# Editing a minibinder against a polysaccharide deacetylase

The surface in question is a largely hydrophobic patch on a polysaccharide deacetylase family protein from Pseudomonadota, made of a helix, a beta strand and nearby loops. A 64-residue minibinder covers it, pairing one of its own strands with the target's and laying side chains against the helix.

Target sequence: AWGQYGPRVGVPRILKILEKYSVPATFYVPAVAALLHEDEQRRVIAEGHEIGIHGWIHELNSVLPYEAERDLMLRSAETLEKITGVRPVGL

Starting binder: QNKVILTPDSPSGEVDVLIDGIPMTIVLRPPPGLAIEVDFEKGILRIAKIDKDNKLTYLDEAKL

Backbone model:
Amino acid sequence: AWGQYGPRVGVPRILKILEKYSVPATFYVPAVAALLHEDEQRRVIAEGHEIGIHGWIHELNSVLPYEAERDLMLRSAETLEKITGVRPVGL
Amino acid sequence: QNKVILTPDSPSGEVDVLIDGIPMTIVLRPPPGLAIEVDFEKGILRIAKIDKDNKLTYLDEAKL
């Protein structure tokens, strides 16, 4: 039950209303959420939306050395690319 | 600010929201004739028609 609440309910709900009214959108999600909810990320791509990594660098900048921040950024892009089959925009 | 209204004329469609407690930024591009209102107090995204006088007629909504 824990870990099943994140974007599994809200993201599909938002995608549905955006599709109904033909509103293109780009979702910038934390990489951690992407790792936990890869099915939702694949759905965003499959419905013609874009996925970018947002907040990963900004949320962690103040507490991480540069090398760790760079490594997390690279892992985030690799993870999203594995899940979606496309390289994320907005990194 | 309690809410943001995005229209086809908005220079940025960027909105910072919480969806099921996860912070996200969404860039929304409503087509002509539609506006999107994000109500941060209620946590609701609304779709509306927008007329020439910038009057909104709400069509639908989804909980964030």
């Amino acid at each position: 039950a824990w870990g099943q609440y994140g974007p599994r309910v809200g993201v599909p709900r938002i995608l549905k209303i955006l599709e109904k009214y033909s509103v293109p959108a780009t979702f910038y999600v934390p990489a951690v959420a992407a790792l936990l909810h890869e099915d939702e990320q694949r759905r965003v791509i499959a419905e013609g939306h874009e996925i970018g990594i947002h907040g990963w660098i900004h949320e962690l900048n103040s507490v991480l050395p540069y090398e760790a921040e760079r490594d997390l950024m690279l892992r985030s892009a690799e993870t999203l690319e594995k899940i979606t089959g496309v390289r994320p925009v907005g990194l | 600010q309690n809410k943001v209204i995005l229209t086809p004329d908005s220079p940025s469609g960027e909105v910072d929201v919480l969806i099921d407690g996860i912070p996200m930024t969404i860039v929304l591009r409503p087509p002509p004739g539609l506006a999107i209102e994000v109500d941060f107090e209620k946590g609701i995204l609304r779709i509306a028609k927008i007329d020439k006088d910038n009057k909104l007629t709400y069509l639908d909504e989804a909980k964030l």

Every structure and binding outcome here comes from a computer model, not from measurement. Each trial edits the binder and compares the result with the parent, the best design so far.

## Trial 1: P23N and R29P

Binder P23 grazes target P30, while binder R29 makes a backbone hydrogen bond with target P24. Is a colleague right to suspect that P23N with R29P weakens binding?

Prediction: Yes, the variant binds more poorly.

The model finds no reliable pose. Proline lacks the backbone NH needed to donate that hydrogen bond, which makes R29P the likelier culprit, though neither edit is tested alone.

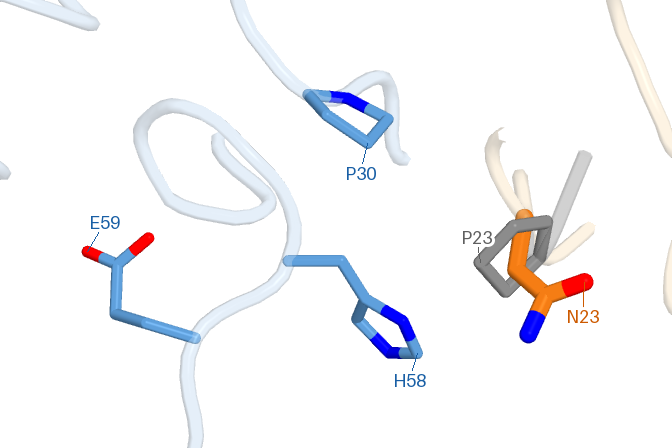
P23N near target P30, H58 and E59, with the old side chain in gray, the new one in orange and target residues in blue. These views use one predicted model apiece and draw its polar contacts as dashes; only those that persist from model to model count as bonds in the text.

## Trial 2: L28E and D60L

Binder L28 rests on target L18. Binder D60 lies against target I17 and Y21, hydrogen bonds to that tyrosine and forms a salt bridge with target K20. With L28E and D60L in place, would the binder hold the target more tightly or more loosely?

Prediction: More loosely.

No dependable pose emerges. Either edit could be responsible: glutamate brings charge to a greasy spot, and leucine cannot replace aspartate's polar bonds.

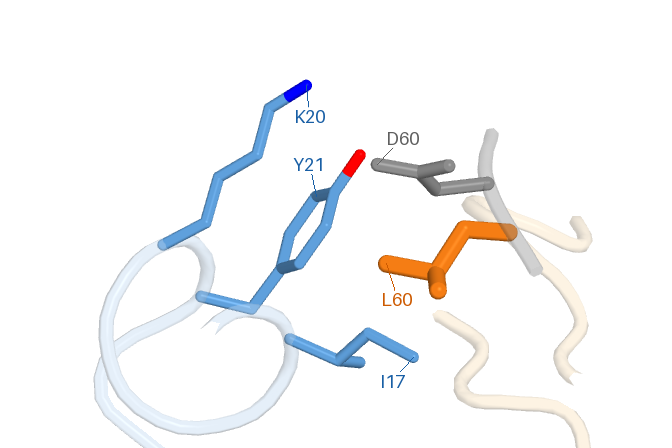
D60L beside target I17, K20 and Y21.

## Trial 3: V27S and L28M

Binder V27 pairs its backbone with target T26 and leans on target Y28, while binder L28 meets target L18. In choosing designs to keep, should we expect weaker binding from V27S with L28M?

Prediction: No, it about matches the parent.

Serine loses the packing but keeps the backbone bond, and methionine still reaches target L18. Those surviving contacts appear to suffice.

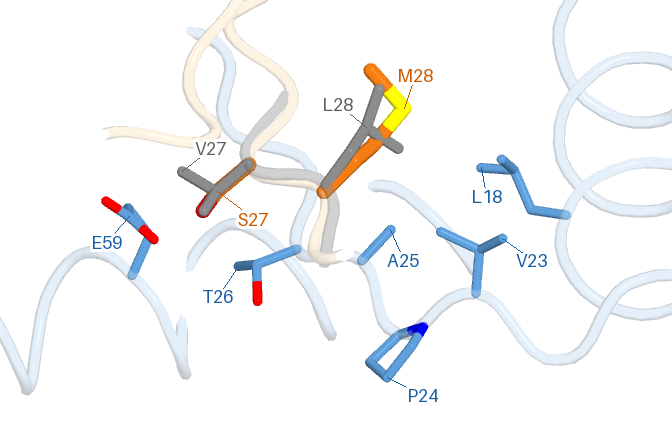
V27S and L28M near target L18, V23 and T26, with the old binder overlaid on the new pose.

## Trial 4: G43R

Binder G43 has no lasting contact with the target. Would G43R loosen the binder's grip?

Prediction: No, the grip stays about the same.

Arginine finds no steady partner either, probably because this position lies outside the interface.

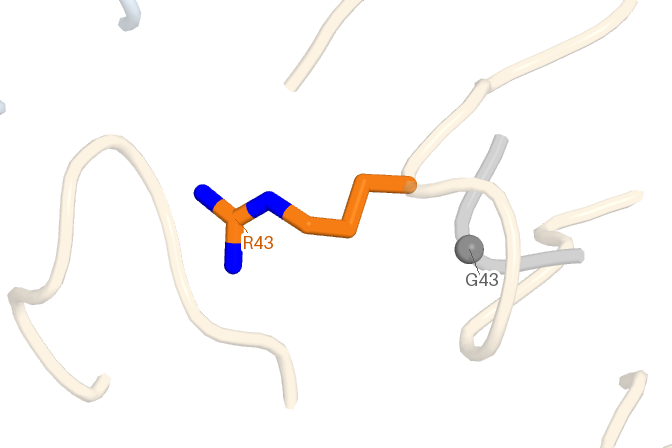
G43R, with no target residue near enough to draw.

## Trial 5: T25S

Binder T25 both packs against target Y28 and shares a backbone hydrogen bond with it. Suppose a colleague says T25S binds more poorly: does the model agree?

Prediction: No, binding is comparable.

Serine preserves both interactions, so threonine's extra methyl group seems dispensable.

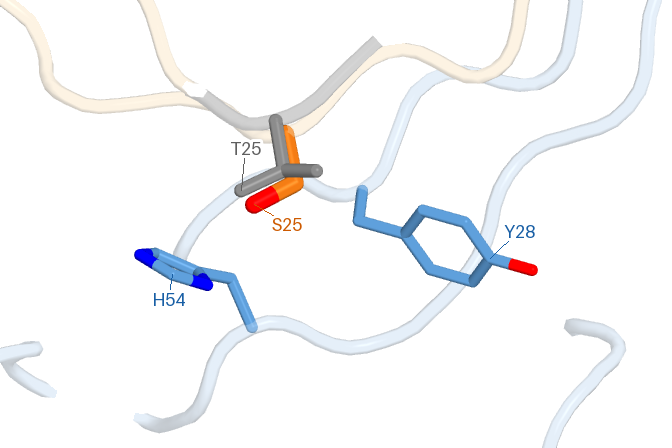
T25S next to target Y28 and H54.

## Trial 6: P23S and V27I

Binder P23 only brushes target P30, and binder V27 bonds to the backbone of target T26 while touching target Y28. Hypothetically, would P23S with V27I help or hurt binding?

Prediction: Neither.

The contacts persist. Isoleucine is beta-branched like valine and probably suits the strand equally well.

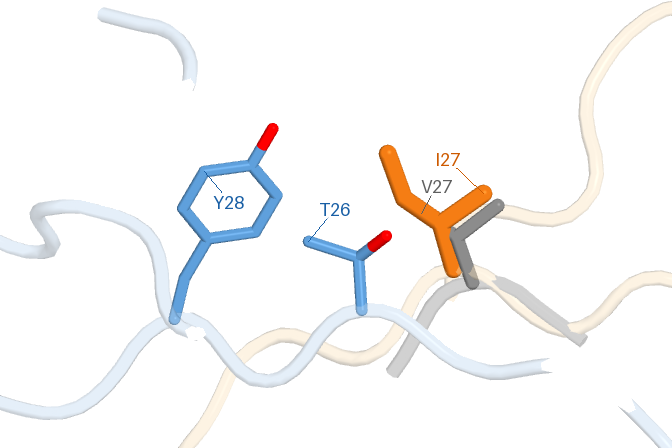
V27I alongside target T26 and Y28.

## Trial 7: R29E and L59H

Binder R29 holds target P24 through its backbone, and binder L59 sits against target Y21. Should R29E with L59H be set aside as a weaker binder?

Prediction: No, it is roughly level with the parent.

Glutamate retains the backbone bond and adds packing against target P24, while histidine hardly reaches target Y21. The small gain and loss may cancel, or neither may matter much.

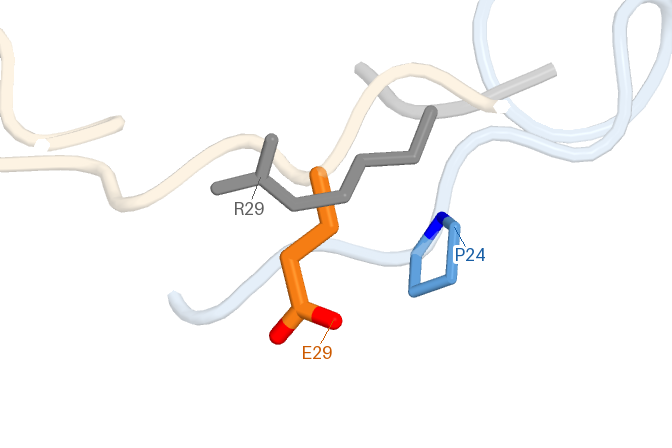
R29E beside target P24.

## Trial 8: D20S and K63E

Binder D20 touches target G6 and hydrogen bonds to the backbone of target G10. The backbone of binder K63 bonds to target R13. Would D20S with K63E cost the binder some grip?

Prediction: No, its hold is much the same.

These contacts survive, and binder I19 gains one with target I14. Serine can hydrogen bond too, and a backbone bond needs no particular side chain, which may explain the tolerance.

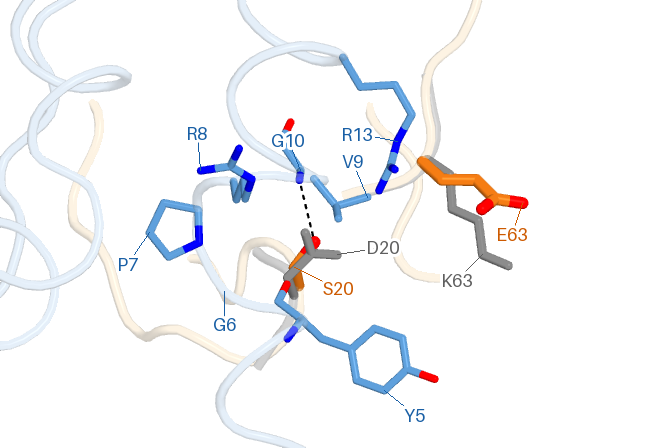
D20S and K63E near target G6, G10 and R13.

## Trial 9: D16S and I47V

Binder D16 makes no steady target contact, whereas binder I47 nestles against target I17 and Y21. Is it true that D16S with I47V binds less well?

Prediction: No, the two designs bind similarly.

Serine stays out of contact, and valine reaches both helix residues. A slightly smaller hydrophobic group apparently does the job.

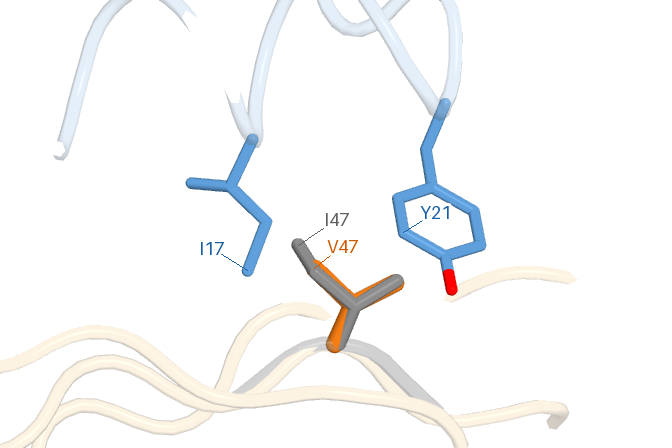
I47V against target I17 and Y21.

## Trial 10: R29E

Binder R29 again starts with its backbone bond to target P24. Would R29E on its own improve binding or impair it?

Prediction: Neither, though the pose is uncertain.

The new contacts cannot be read with confidence. Together with trial 7, the result tentatively suggests that arginine's positive charge is optional.

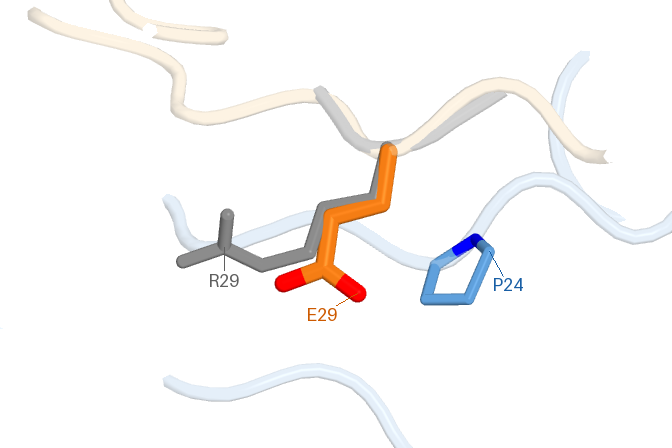
R29E near target P24, with the variant overlaid on the earlier design's pose.

## Trial 11: I26H and I47W

Binder I26 lies on target F27, and binder I47 on target I17 and Y21. If we are sorting candidates, should I26H with I47W fall below the parent?

Prediction: Yes, it binds worse.

The model cannot place the binder confidently. Histidine may be too polar for its hydrophobic neighbor, or tryptophan too bulky for a site that accepts isoleucine and valine.

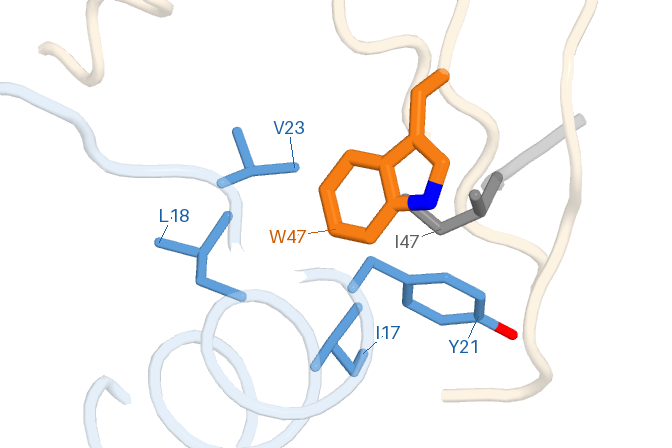
I47W among target I17, L18, Y21 and V23.

## Trial 12: T25M

Binder T25 meets target Y28 through backbone bonding and packing. If T25M were made, would the grip slacken?

Prediction: No, it is essentially unchanged.

Methionine keeps both interactions and extends to target H54. Since serine also works here, the backbone probably matters more than the side chain.

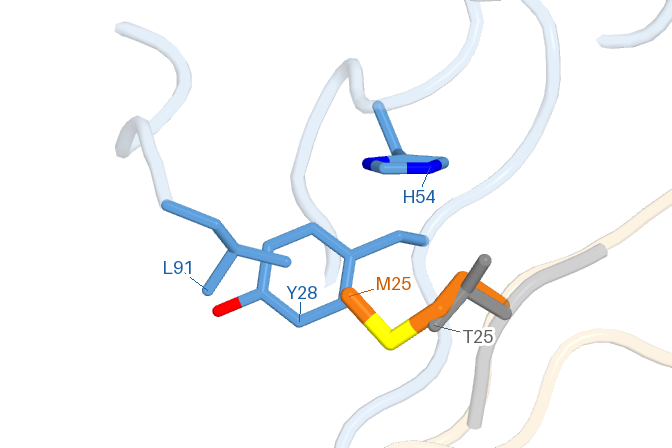
T25M near target Y28, H54 and L91.

## Trial 13: M24W and L64V

Binder M24 touches target P7, V11 and V29. Binder L64 packs against target I14 and makes a backbone bond to target R13. A colleague expects poorer binding from M24W with L64V; is that borne out?

Prediction: No, binding is on a par with the parent's.

Tryptophan trades target P7 for F27, while valine keeps the packing but loses the hydrogen bond. Preserved hydrophobic coverage may be what counts.

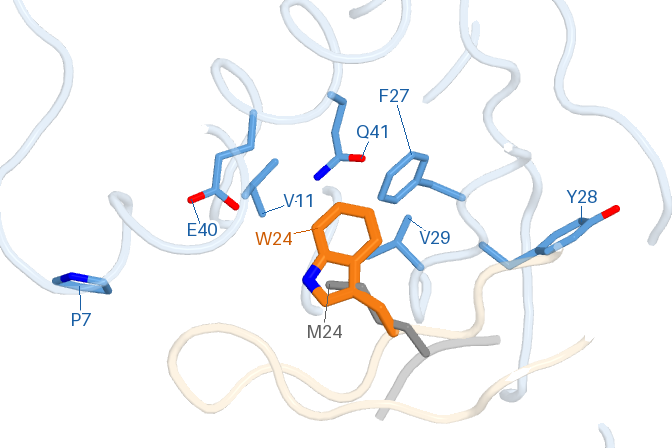
M24W among target P7, V11, F27 and V29.

## Trial 14: R29Y and I36V

Binder R29 is backbone-bonded to target P24, and binder I36 touches target V23. Would binding rise or fall with R29Y and I36V?

Prediction: It stays about where it is.

Tyrosine keeps the bond and settles against target P24 and A25, while valine still meets target V23. The added packing brings no evident benefit.

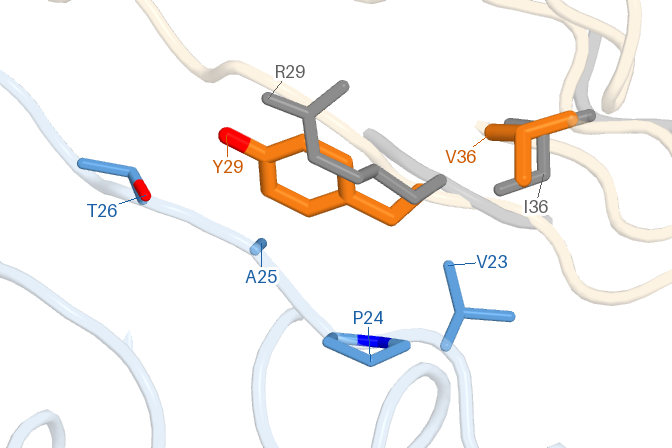
R29Y and I36V near target V23, P24 and A25.

## Trial 15: P30R and A62V

Binder P30 skims target V23, and binder A62 rests on target I17. Should P30R with A62V be dropped for binding worse than the parent?

Prediction: No, it should bind far better. This variant becomes the parent.

Valine touches target R13 as well as I17, while arginine has no steady partner. The pose shifts: binder I22, P23 and F40 gain contacts with target A33, H58 and W2, respectively, and binder D20 loses its bond to target G10. Valine may fill space along the helix, or removing proline may let the loop resettle, but the credit cannot be divided.

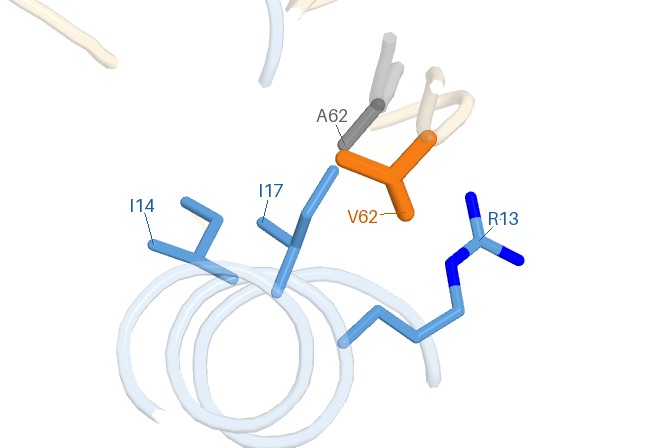
A62V against target R13, I14 and I17.

## Trial 16: V15L and L45A

In the new parent, binder V15 contacts target W2, and binder L45 contacts target I17. Would V15L with L45A make the binder lose its grip?

Prediction: Yes, the grip loosens greatly.

The new leucine meets target I14 instead, and alanine scarcely reaches target I17. As the pose shifts, binder L28 moves from target L18 to V23, and binder P31 and L34 lose their packing. New contacts from binder R29 and L64 do not compensate. Alanine plausibly leaves a hollow against the helix, though V15L may contribute.

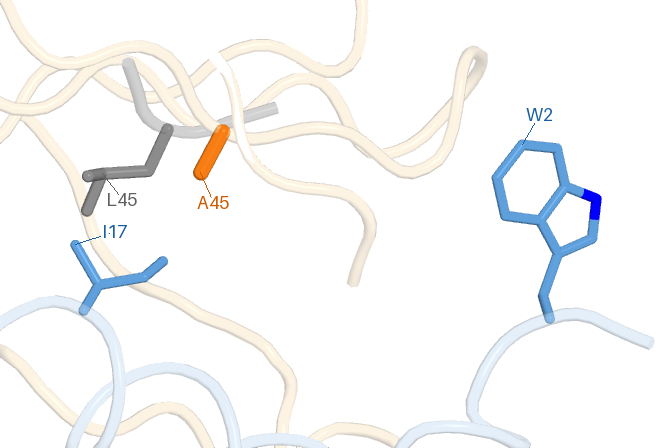
L45A with target W2 and I17.

## Trial 17: V27Y and P31D

Binder V27 pairs with target T26 and touches target Y28, while binder P31 lies against target V23. Would a colleague be correct that V27Y with P31D binds more poorly?

Prediction: Yes, much more poorly.

No trustworthy pose is found. Tyrosine may crowd a position that tolerates serine and isoleucine, or aspartate may be an unwelcome charge beside the target's valine.

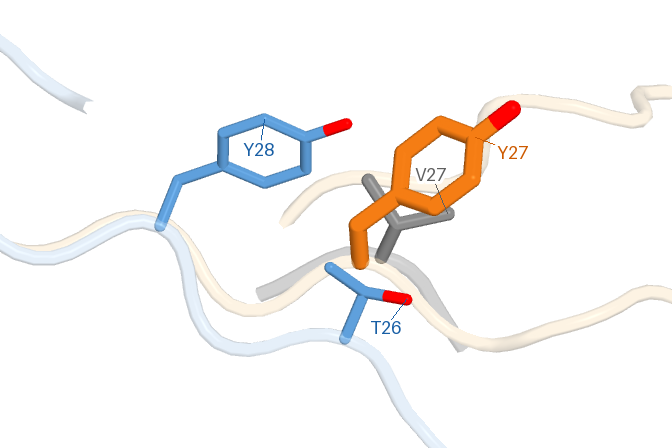
V27Y next to target T26 and Y28.

## Trial 18: L28F

Binder L28 packs against target L18. Would L28F make for a stronger or a weaker binder?

Prediction: Stronger. This variant becomes the parent.

Phenylalanine spans target L18 and V23. Binder D20 gains bonds to the backbone of target V9 and G10, and binder T25 packs against target Y28, although binder M24, L34 and I36 lose some packing. The ring probably fills this hydrophobic site more fully than leucine or methionine, without glutamate's charge.

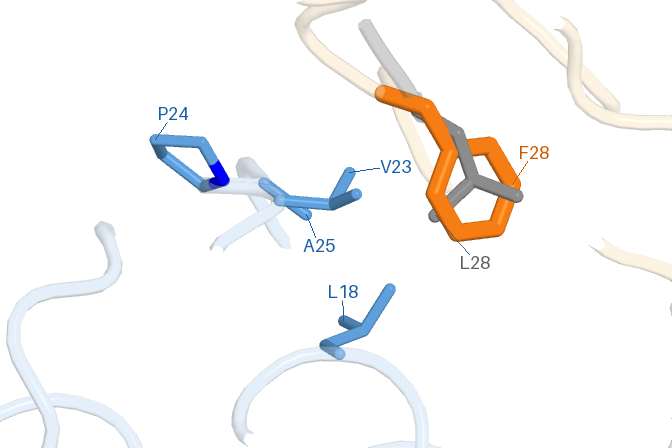
L28F among target L18, V23, P24 and A25.

## Trial 19: L59R and E61Q

Binder L59 leans on target Y21, and binder E61 just brushes target I17. Before keeping L59R with E61Q, should we expect a loss of binding?

Prediction: No, it is about equal to the parent, which stays.

Both contacts persist. Arginine's long aliphatic stem can probably stand in for leucine against the tyrosine.

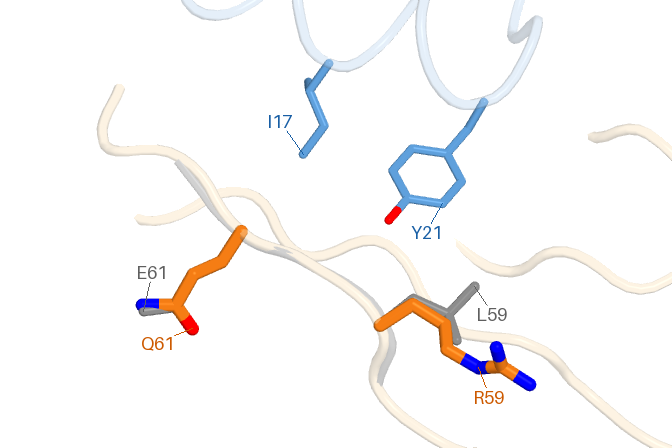
L59R and E61Q near target I17 and Y21.

## What this target wants

The best design carries P30R, A62V and L28F. It is predicted to bind far better than the starting binder, with a confidently modelled interface.

Final binder: QNKVILTPDSPSGEVDVLIDGIPMTIVFRRPPGLAIEVDFEKGILRIAKIDKDNKLTYLDEVKL

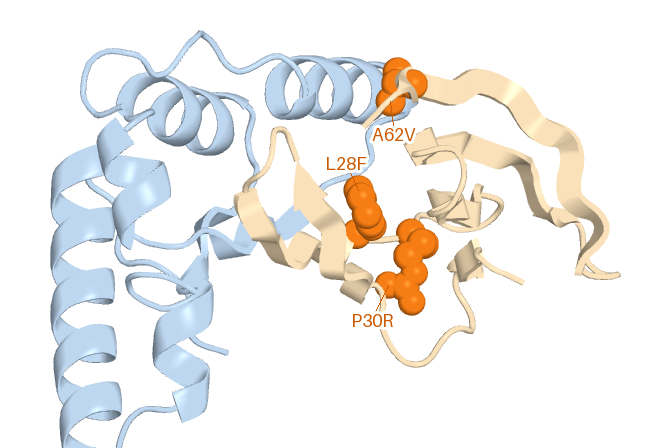
The final complex, with the target in pale blue, the binder in pale orange and the side chains that differ from the start as orange spheres.

The predictions favor an intact strand pairing, with the backbone of binder positions 25, 27 and 29 bonding to target Y28, T26 and P24. Side chains there can vary: serine or methionine at 25, serine or isoleucine at 27, and glutamate or tyrosine at 29.

Around that pairing, they favor hydrophobic packing. Binder F28 on target L18 and V23 is the only gain traced to a single edit. Binder M24 and I26 cover target F27, binder P31 meets target V23, and binder L45, I47 and V62 line the helix at target I14, I17 and Y21. V62 is best kept with R30, since their predicted benefit comes as a pair.

Polar contacts complete the modelled interface, with salt bridges from binder D20, R29 and D60 to target R8, E50 and K20, respectively. Of these positions, 20 and 29 accept substitutions in the starting binder.

The predictions argue against proline at binder position 29, acidic residues at 28 or 31, histidine at 26, large aromatics at 27 or 47, alanine at 45 and leucine at 60. Each warning comes from a paired edit, so these are suspects whose individual effects remain unknown.